Engineer: The target is a phasin domain-containing protein from bacteria, a family known for coating the storage granules in which many bacteria keep carbon. The binder is a 94-residue minibinder. Here are the two sequences, each numbered along its own chain.
Target: MYTEFFKTFSDQTEKNFEPYIKFNKLVTKNVEVLTELQLNAIRTYSDLGLAQMKAASEIKDVTSLTSFNSQQLGVLNKLSQQMMDDSKKLQNIAKEFKDDVEKLASENLKTVTPA
Starting binder: MSKEEKKELKESLKENAKIIKAALSFVKENKSTVKELKELVKEVIKSIGGSSKLEKLLALLSEALIILEAREEFFESMEEFYEFLIENFDSFFN

In silico complex, binder last:
Amino acid sequence: MYTEFFKTFSDQTEKNFEPYIKFNKLVTKNVEVLTELQLNAIRTYSDLGLAQMKAASEIKDVTSLTSFNSQQLGVLNKLSQQMMDDSKKLQNIAKEFKDDVEKLASENLKTVTPA
Amino acid sequence: MSKEEKKELKESLKENAKIIKAALSFVKENKSTVKELKELVKEVIKSIGGSSKLEKLLALLSEALIILEAREEFFESMEEFYEFLIENFDSFFN
């Protein structure tokens, strides 16, 4: 599927320099976005597990359960917003990369085998 | 706490459980996207050879899957705890 494209990609880089510059920029963008997402995830994980276990251990009655549930809603709202933002960034870079790979494959097949 | 207030709390637990399930759905979707992107990068590397940048991208995608699996486990644990609270609400708090 993509294997034939990438064989011609090497052979054609001298003739069609602009699309390969764009591809390298997309690789760089993917590295940068993924690095940012991983750093944000590490910061988030370092605090949550212990905090959640401590909060759960304090549940003893309806009053403490109400407090726990309120705290969890705050945590869930913050995490959900972060996860939605991260998911949007991830989907965007993945789609851009896939679309560009498919475009380069299509264009290079036309160049190698002109009709 | 009145019966009406206890009923409202139980419904609020169910509402939070729905948010947890939605978060799990996002994590699973993100895992699928990372897996697909990782396979595409592998195909690129096989076709044109690796570069240091492409190899770094592949490594970051592998690390992203590990992080997403840990995040999935976190939300699965929350979901299980909320299911336990909801199933046992009347026994423990009524």
What does the site look like?

Analyst: It is a long surface made mostly of helices. On the target, a nonpolar strip runs through V27, V31, L34, L90 and F97, and another through L65, L73, L76 and M83. Polar residues such as Q38, N69 and Q91 sit among them, and a loop adds I59 and D61. The binder lays two helices along this surface. Structures and binding outcomes here are all computed predictions, not laboratory findings.

Engineer: Step 1 pairs I48→Y with K53→L. In the reference, which is the starting design, I48 on helix 1 packs against the target's F6, while K53 on helix 2 packs on V27 and T28 and hydrogen-bonds to T28. What follows?

Analyst: The pair is predicted to weaken binding, so the reference stays. Y48 leaves F6 for a faint touch on L104 and A105, and L53 keeps only V27. Leucine cannot replace the lost hydrogen bond, which may be part of the cost.

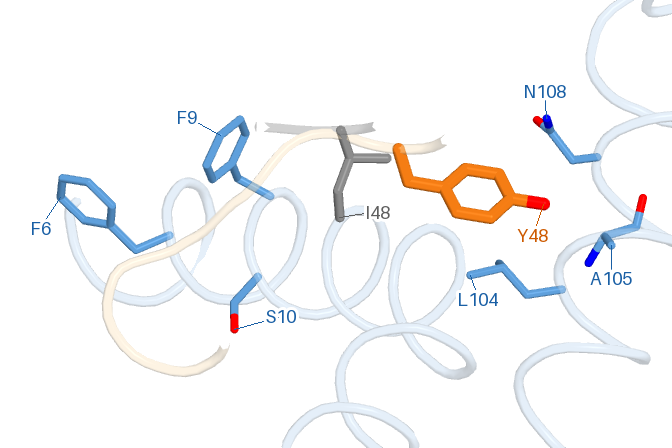
Close-up of I48→Y, with the old side chain gray, the new one orange and the target's residues, including F6, L104 and A105, blue. Dashes in these pictures mark polar contacts in a single prediction; a bond that most other predictions lack is treated as absent in the text.

Engineer: Step 2 is K6→L + S12→Y + V44→Y + F89→L. K6 grazes the target's V62, S12 hydrogen-bonds to N69, V44 packs on F6 and F23, and F89 packs on L65.

Analyst: This group is expected to reduce affinity, and none of it is kept. L6 has no steady contact, and L89 only grazes L65. Y12 still reaches N69, now through its backbone, and Y44 trades F6 for F97 and V101. The thinner cover over L65 is a plausible cause, but the four mutations are not separated.

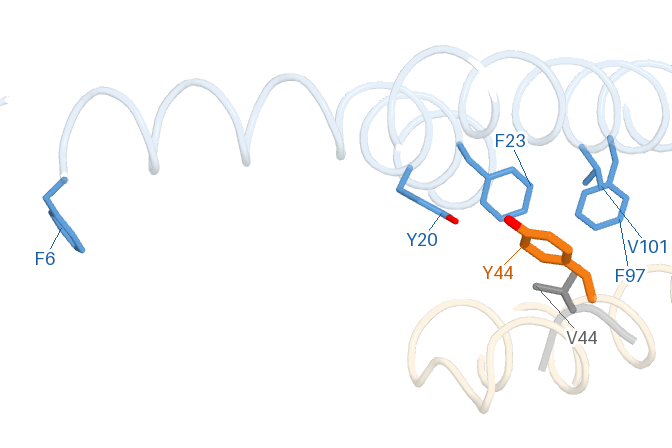
Close-up of V44→Y, with the target's F6, F23, F97 and V101 among the residues drawn.

Engineer: Step 3 combines N16→V + L60→A + R71→E + F92→Y. N16 hydrogen-bonds to N69's side chain and backbone and packs on L73 and L76. L60 packs on V31 and L34, R71 packs on M83, and F92 has no steady contact.

Analyst: Binding is predicted to strengthen, and all four mutations enter the reference. V16 rests on L73 alone, A60 keeps L34 and its backbone hydrogen bond to Q38, E71 moves to Y45, and Y92 still touches nothing steadily. Several direct contacts are lost, so the contacts don't explain the gain. One possibility is that nonpolar valine suits the neighborhood of L73 better than asparagine does.

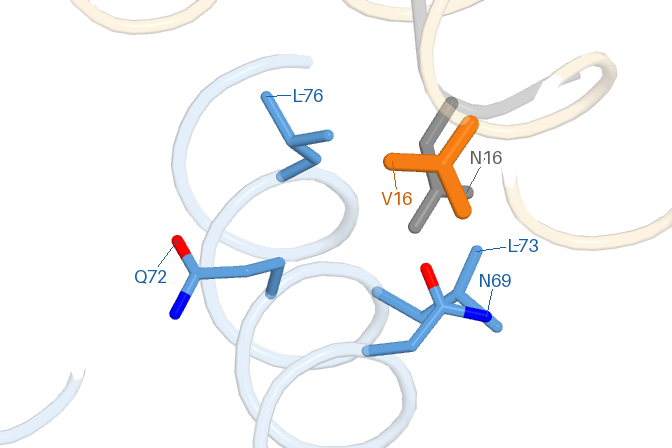
Close-up of N16→V, with the target's N69, L73 and L76 among the residues drawn.

Engineer: Step 4 is M1→I + I19→R + E29→S + K53→M. M1 packs on the target's V62, I19 on L76 and K53 now on N24, while E29 hydrogen-bonds to Q91.

Analyst: Predicted binding is about the same, so the reference is unchanged. I1 holds V62, R19 shifts to L73 and hydrogen-bonds to N77, and M53 moves to T28. S29 loses its contact. R19's new polar bond may offset that loss.

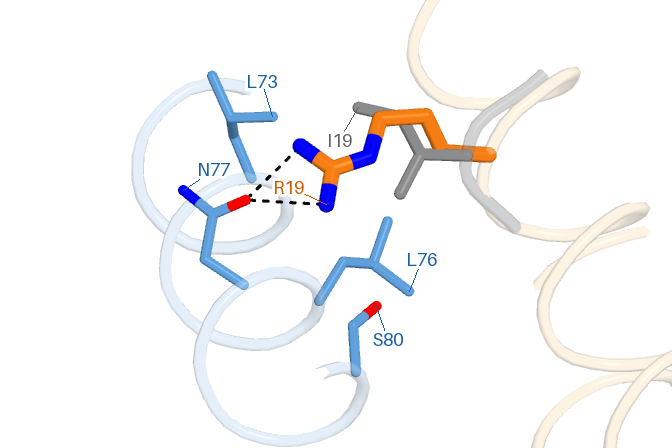
Close-up of I19→R, with the target's L73, L76 and N77 among the residues drawn.

Engineer: Step 5 brings E43→N + S47→T + F74→K + F81→L. E43 and S47 touch nothing steadily. F74 packs on the target's Y45, L48 and Q52, and F81 on A56, I59 and F68.

Analyst: The set is predicted to weaken binding severely, and it is dropped. N43 and T47 remain without contacts. K74 keeps Y45 and adds G49 but loses L48 and Q52, while L81 keeps only F68. Replacing two aromatic rings with a charged chain and a smaller one probably costs nonpolar contact.

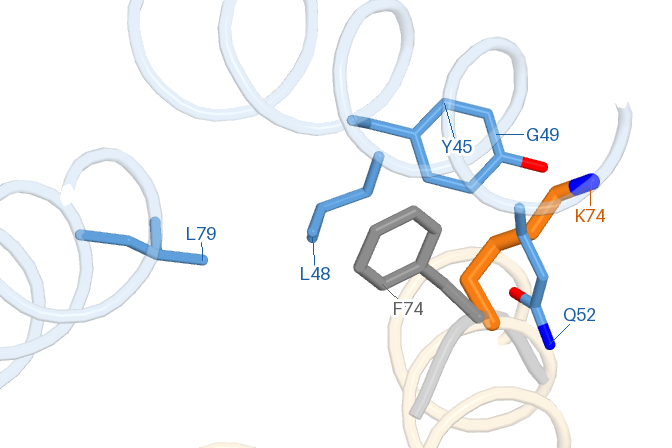
Close-up of F74→K, with the target's Y45, L48, G49 and Q52 among the residues drawn.

Engineer: Step 6 is M1→V + K6→T + L40→P + Y82→W. L40 packs on the target's F97 and K98. Y82 packs on F68 and Q72 and hydrogen-bonds to N69. M1 and K6 meet V62 as before.

Analyst: Affinity is expected to fall, and the reference stands. V1, T6 and W82 keep their predecessors' contacts, hydrogen bond included. P40 only grazes F97, so lost nonpolar contact there is the likeliest reason, though not an isolated one.

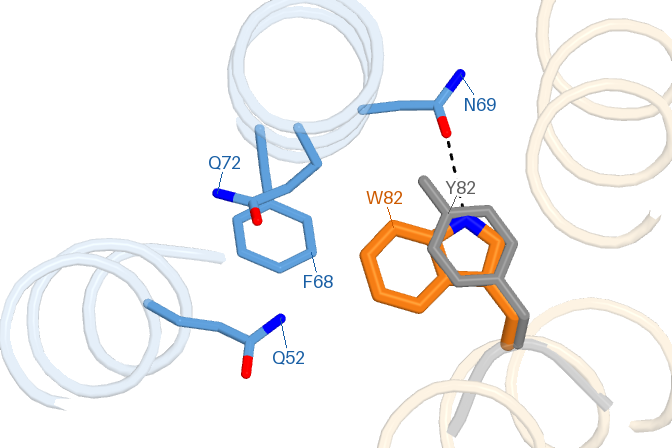
Close-up of Y82→W, with the target's F68, N69 and Q72 among the residues drawn.

Engineer: Step 7 is M1→F + E29→F + L85→I + F93→L. M1 sits on the target's V62, E29 hydrogen-bonds to Q91, L85 packs on L65 and F68, and F93 covers I59, D61, V62 and L65.

Analyst: Little change is predicted, and nothing is carried forward. F1 adds T63, and F29 packs on Q91 in place of the hydrogen bond. I85 loses F68, and L93 keeps only D61 and V62. The gains and losses may roughly cancel.

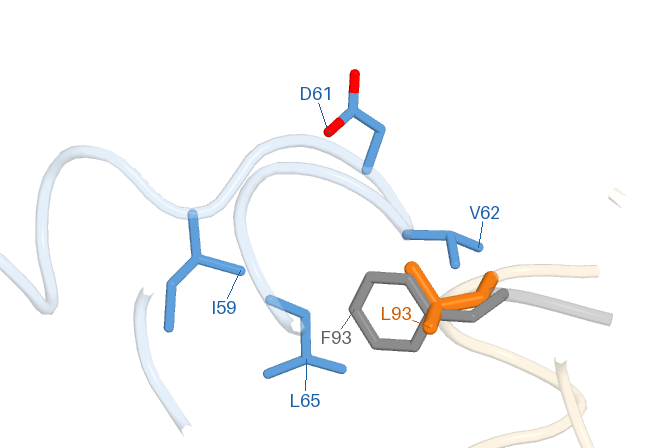
Close-up of F93→L, with the target's I59, D61, V62 and L65 drawn.

Engineer: Step 8 tests V16→H + T33→Y + L40→Y + A60→I. V16 packs on the target's L73, T33 on L90, L40 on F97 and K98, and A60 on L34 with its backbone bond to Q38.

Analyst: This is predicted to weaken binding by a wide margin, so the reference holds. Yet contacts increase: H16 hydrogen-bonds to N69 and packs on L73 and L76, Y33 bonds to Q91 but leaves L90, Y40 adds V101, and I60 adds V31. The contacts don't account for the loss.

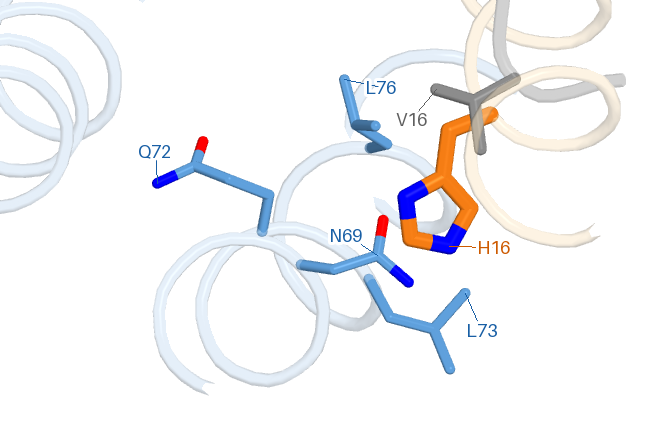
Close-up of V16→H, with the target's N69, L73 and L76 among the residues drawn.

Engineer: Step 9 is V16→D + F26→I + V27→L + V41→P. V16 touches the target's L73, F26 touches M84, V27 touches M83, and V41 touches F97.

Analyst: A large drop in affinity is expected, and all four are discarded. D16 swaps L73 for L76, I26 moves to M83, and L27 and P41 keep their contacts. A negative charge beside nonpolar L76 is a reasonable suspect, though the others could contribute.

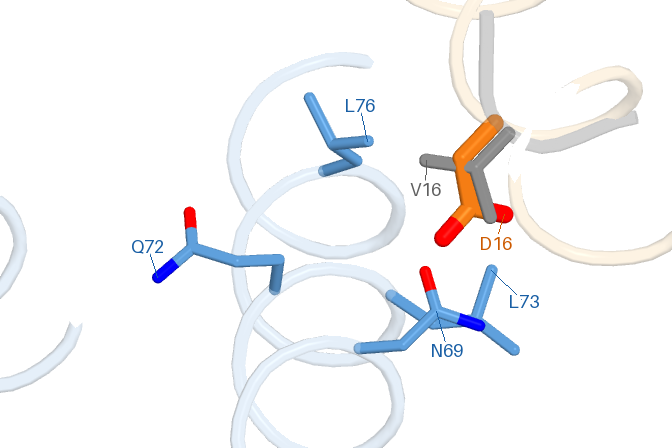
Close-up of V16→D, with the target's L73 and L76 among the residues drawn.

Engineer: Step 10 is L9→W + T33→E. L9 packs on the target's L65 and T66, and T33 on L90.

Analyst: The pair is predicted to weaken binding strongly, leaving the reference as it was. W9 keeps both contacts and adds N69, but the binder's L13 loses L65 and N69. E33 leaves L90 and only grazes A94. Tryptophan's bulk may displace L13, although E33 could matter as much.

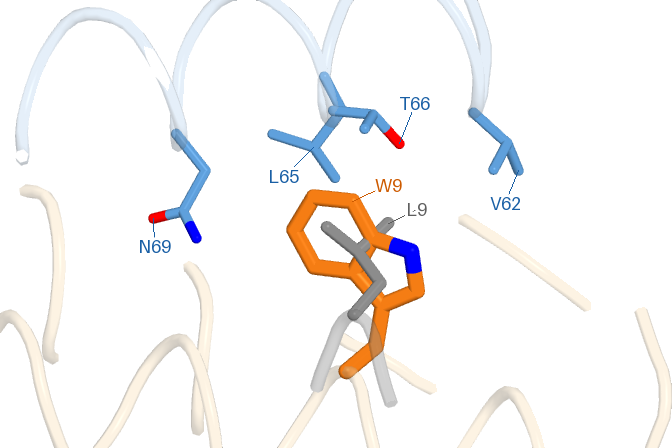
Close-up of L9→W, with the target's L65, T66 and N69 among the residues drawn.

Engineer: Step 11 is L9→Y + T33→I + E43→R + F81→Y. L9, T33 and F81 have the target contacts already described, and E43 has none.

Analyst: Affinity is expected to drop sharply, and the reference remains. Y9 packs on L65 and N69, and L13 again loses both of those residues. I33 keeps L90 and adds Q91, and R43 touches nothing. Y81 loses A56, I59 and F68 altogether; its added polarity may suit that nonpolar spot poorly.

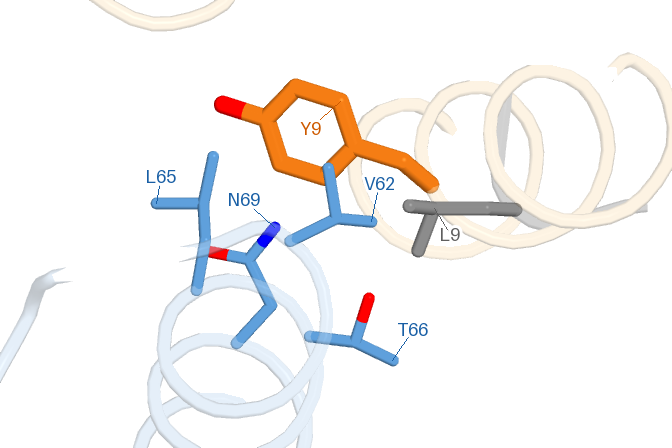
Close-up of L9→Y, with the target's L65, T66 and N69 among the residues drawn.

Engineer: Step 12 is S12→L + E29→L. Both old residues make hydrogen bonds, S12 to the target's N69 and E29 to Q91.

Analyst: Much weaker binding is predicted, so neither is kept. L12 packs on T66, N69, S70 and L73, while L29 barely reaches S87 and Q91. Two polar bonds give way to nonpolar contact, a likely factor, but which leucine hurts more is unresolved.

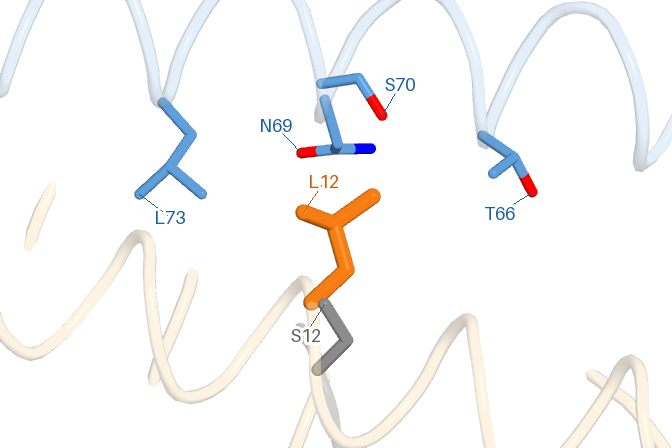
Close-up of S12→L, with the target's T66, N69, S70 and L73 drawn.

Engineer: Step 13 is L9→M + T33→D + A60→R + E63→D. E63 grazes the target's Q38; the other three contact it as before.

Analyst: The group is expected to reduce affinity, and the reference stays. M9 keeps L65 and T66 and adds N69, R60 gains a hydrogen bond to T35, and D63 still grazes Q38. D33, however, loses L90. A charge facing that nonpolar residue is one plausible cause.

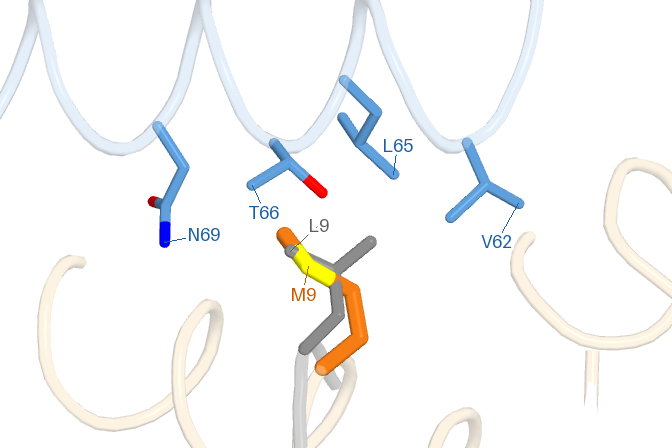
Close-up of L9→M, with the target's L65, T66 and N69 among the residues drawn.

Engineer: Step 14 is I48→M + K53→S. I48 now has no steady contact, and K53 packs on the target's N24.

Analyst: No real change in binding is predicted, so the reference is kept. M48 reaches L104 and A105, and S53 hydrogen-bonds to N24 and packs on V27. These extra contacts bring no predicted benefit, and the reason is unclear.

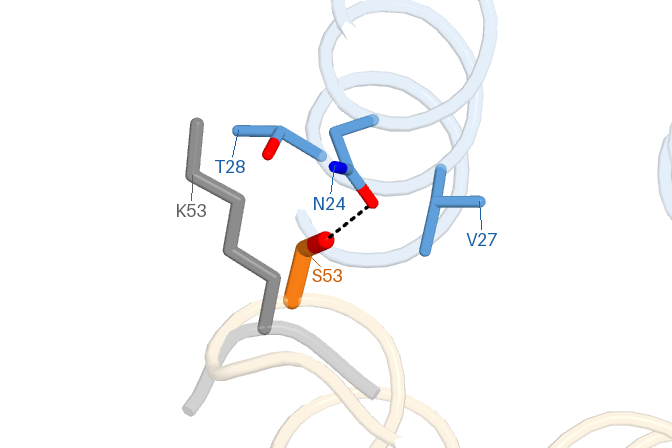
Close-up of K53→S, with the target's N24, V27 and T28 drawn.

Engineer: Step 15 is L57→N + F81→L. L57 packs on the target's V27, N30, V31 and F97, and F81 on A56, I59 and F68.

Analyst: The pair is predicted to weaken binding greatly, and it is rejected. N57 keeps only V27 and V31, and L81 only F68. A polar side chain in a largely nonpolar pocket is a likely problem, but the smaller residue at 81 may share the blame.

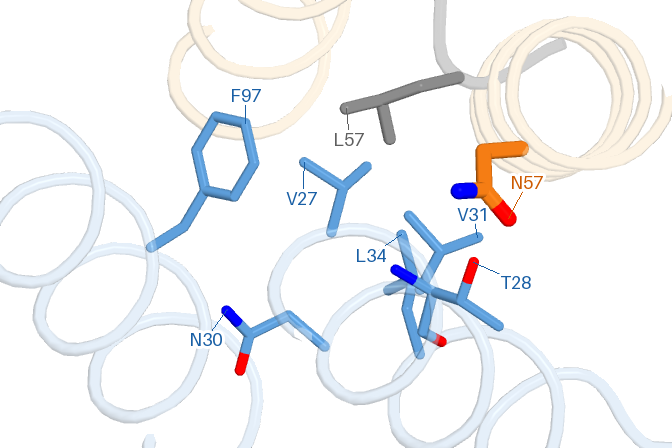
Close-up of L57→N, with the target's V27, N30, V31 and F97 among the residues drawn.

Engineer: Step 16 is L57→F + A64→T. L57 starts from the same four contacts, and A64 only grazes the target's Q38.

Analyst: This is expected to enhance affinity, and both mutations join the reference. F57 keeps all four contacts and adds L34 and I93, while T64 hydrogen-bonds to Q38. The larger aromatic ring probably fills the nonpolar pocket better, though T64 may help too. One blemish is that the binder's E71 now lies near D86, a like charge.

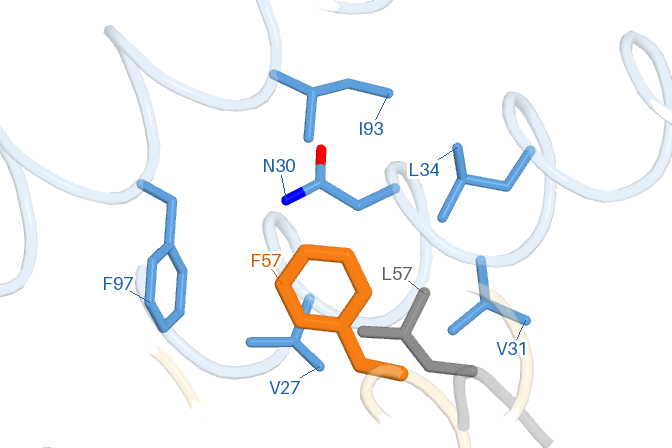
Close-up of L57→F, with the target's V27, N30, V31, L34, I93 and F97 drawn.

Engineer: Step 17 is F57→E + Y82→W. F57 has the six contacts just listed, and Y82 packs on the target's F68 and Q72 and hydrogen-bonds to N69.

Analyst: Binding is predicted to weaken, and the reference is retained. E57 hydrogen-bonds to N30 and packs on V27 and V31, but loses L34, I93 and F97. W82 keeps every contact of Y82. A charge in the nonpolar pocket is the likelier cause, though the pair was not split.

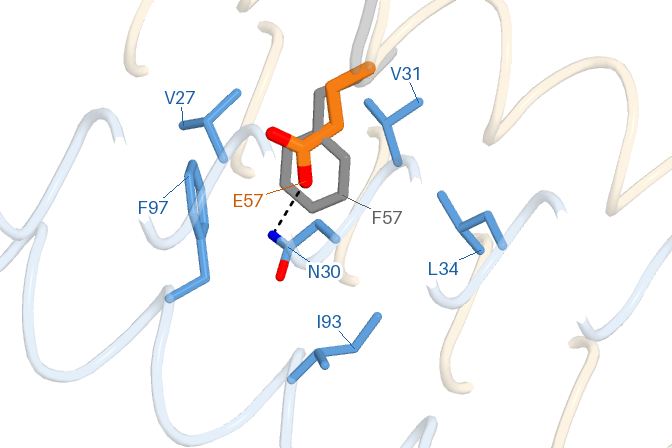
Close-up of F57→E, with the target's V27, N30, V31, L34, I93 and F97 drawn.

Engineer: Which design comes out best overall?

Analyst: The reference from step 16, which carries N16→V, L57→F, L60→A, A64→T, R71→E and F92→Y. It is predicted to bind far more strongly than the starting design.
Final binder: MSKEEKKELKESLKEVAKIIKAALSFVKENKSTVKELKELVKEVIKSIGGSSKLEKFLAALSETLIILEAEEEFFESMEEFYEFLIENFDSYFN

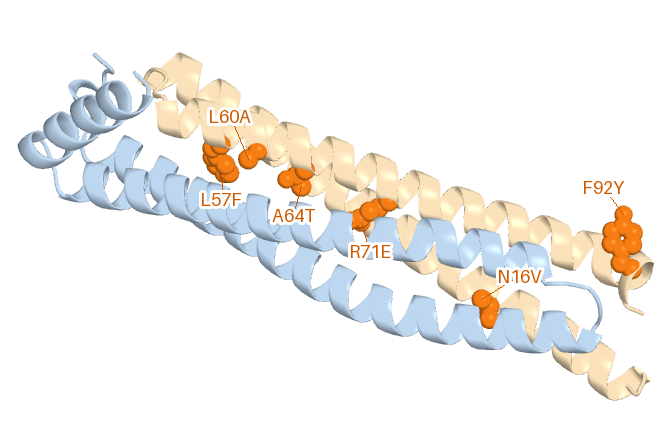
The whole final complex, with the target pale blue, the binder pale orange and the side chains that differ from the start shown as orange spheres.

Engineer: So what does this target want from a binder?

Analyst: The predictions favor a large nonpolar side chain at position 57, ideally phenylalanine, to fill the pocket formed by the target's V27, V31, L34, I93 and F97. Asparagine and glutamate there both appear in weaker designs. They also favor phenylalanine at 81, against A56, I59 and F68, since every set with leucine or tyrosine there does much worse, always alongside other mutations.

On helix 1, leucine at 9 and threonine at 33 look worth keeping: every replacement tried falls in a losing set, but the two always change together, so their effects can't be separated. Valine at 16 belongs to a winning set, while histidine and aspartate there belong to losing ones. Serine at 12 offers N69 a polar partner, and threonine at 64 does the same for Q38.

Some positions look forgiving. Position 53 accepts methionine or serine without predicted loss, and position 1 accepts isoleucine or phenylalanine. The main things to avoid are charges against the nonpolar strips and bulk at position 9 that may push L13 away. More contacts alone are no guarantee, as step 8 shows.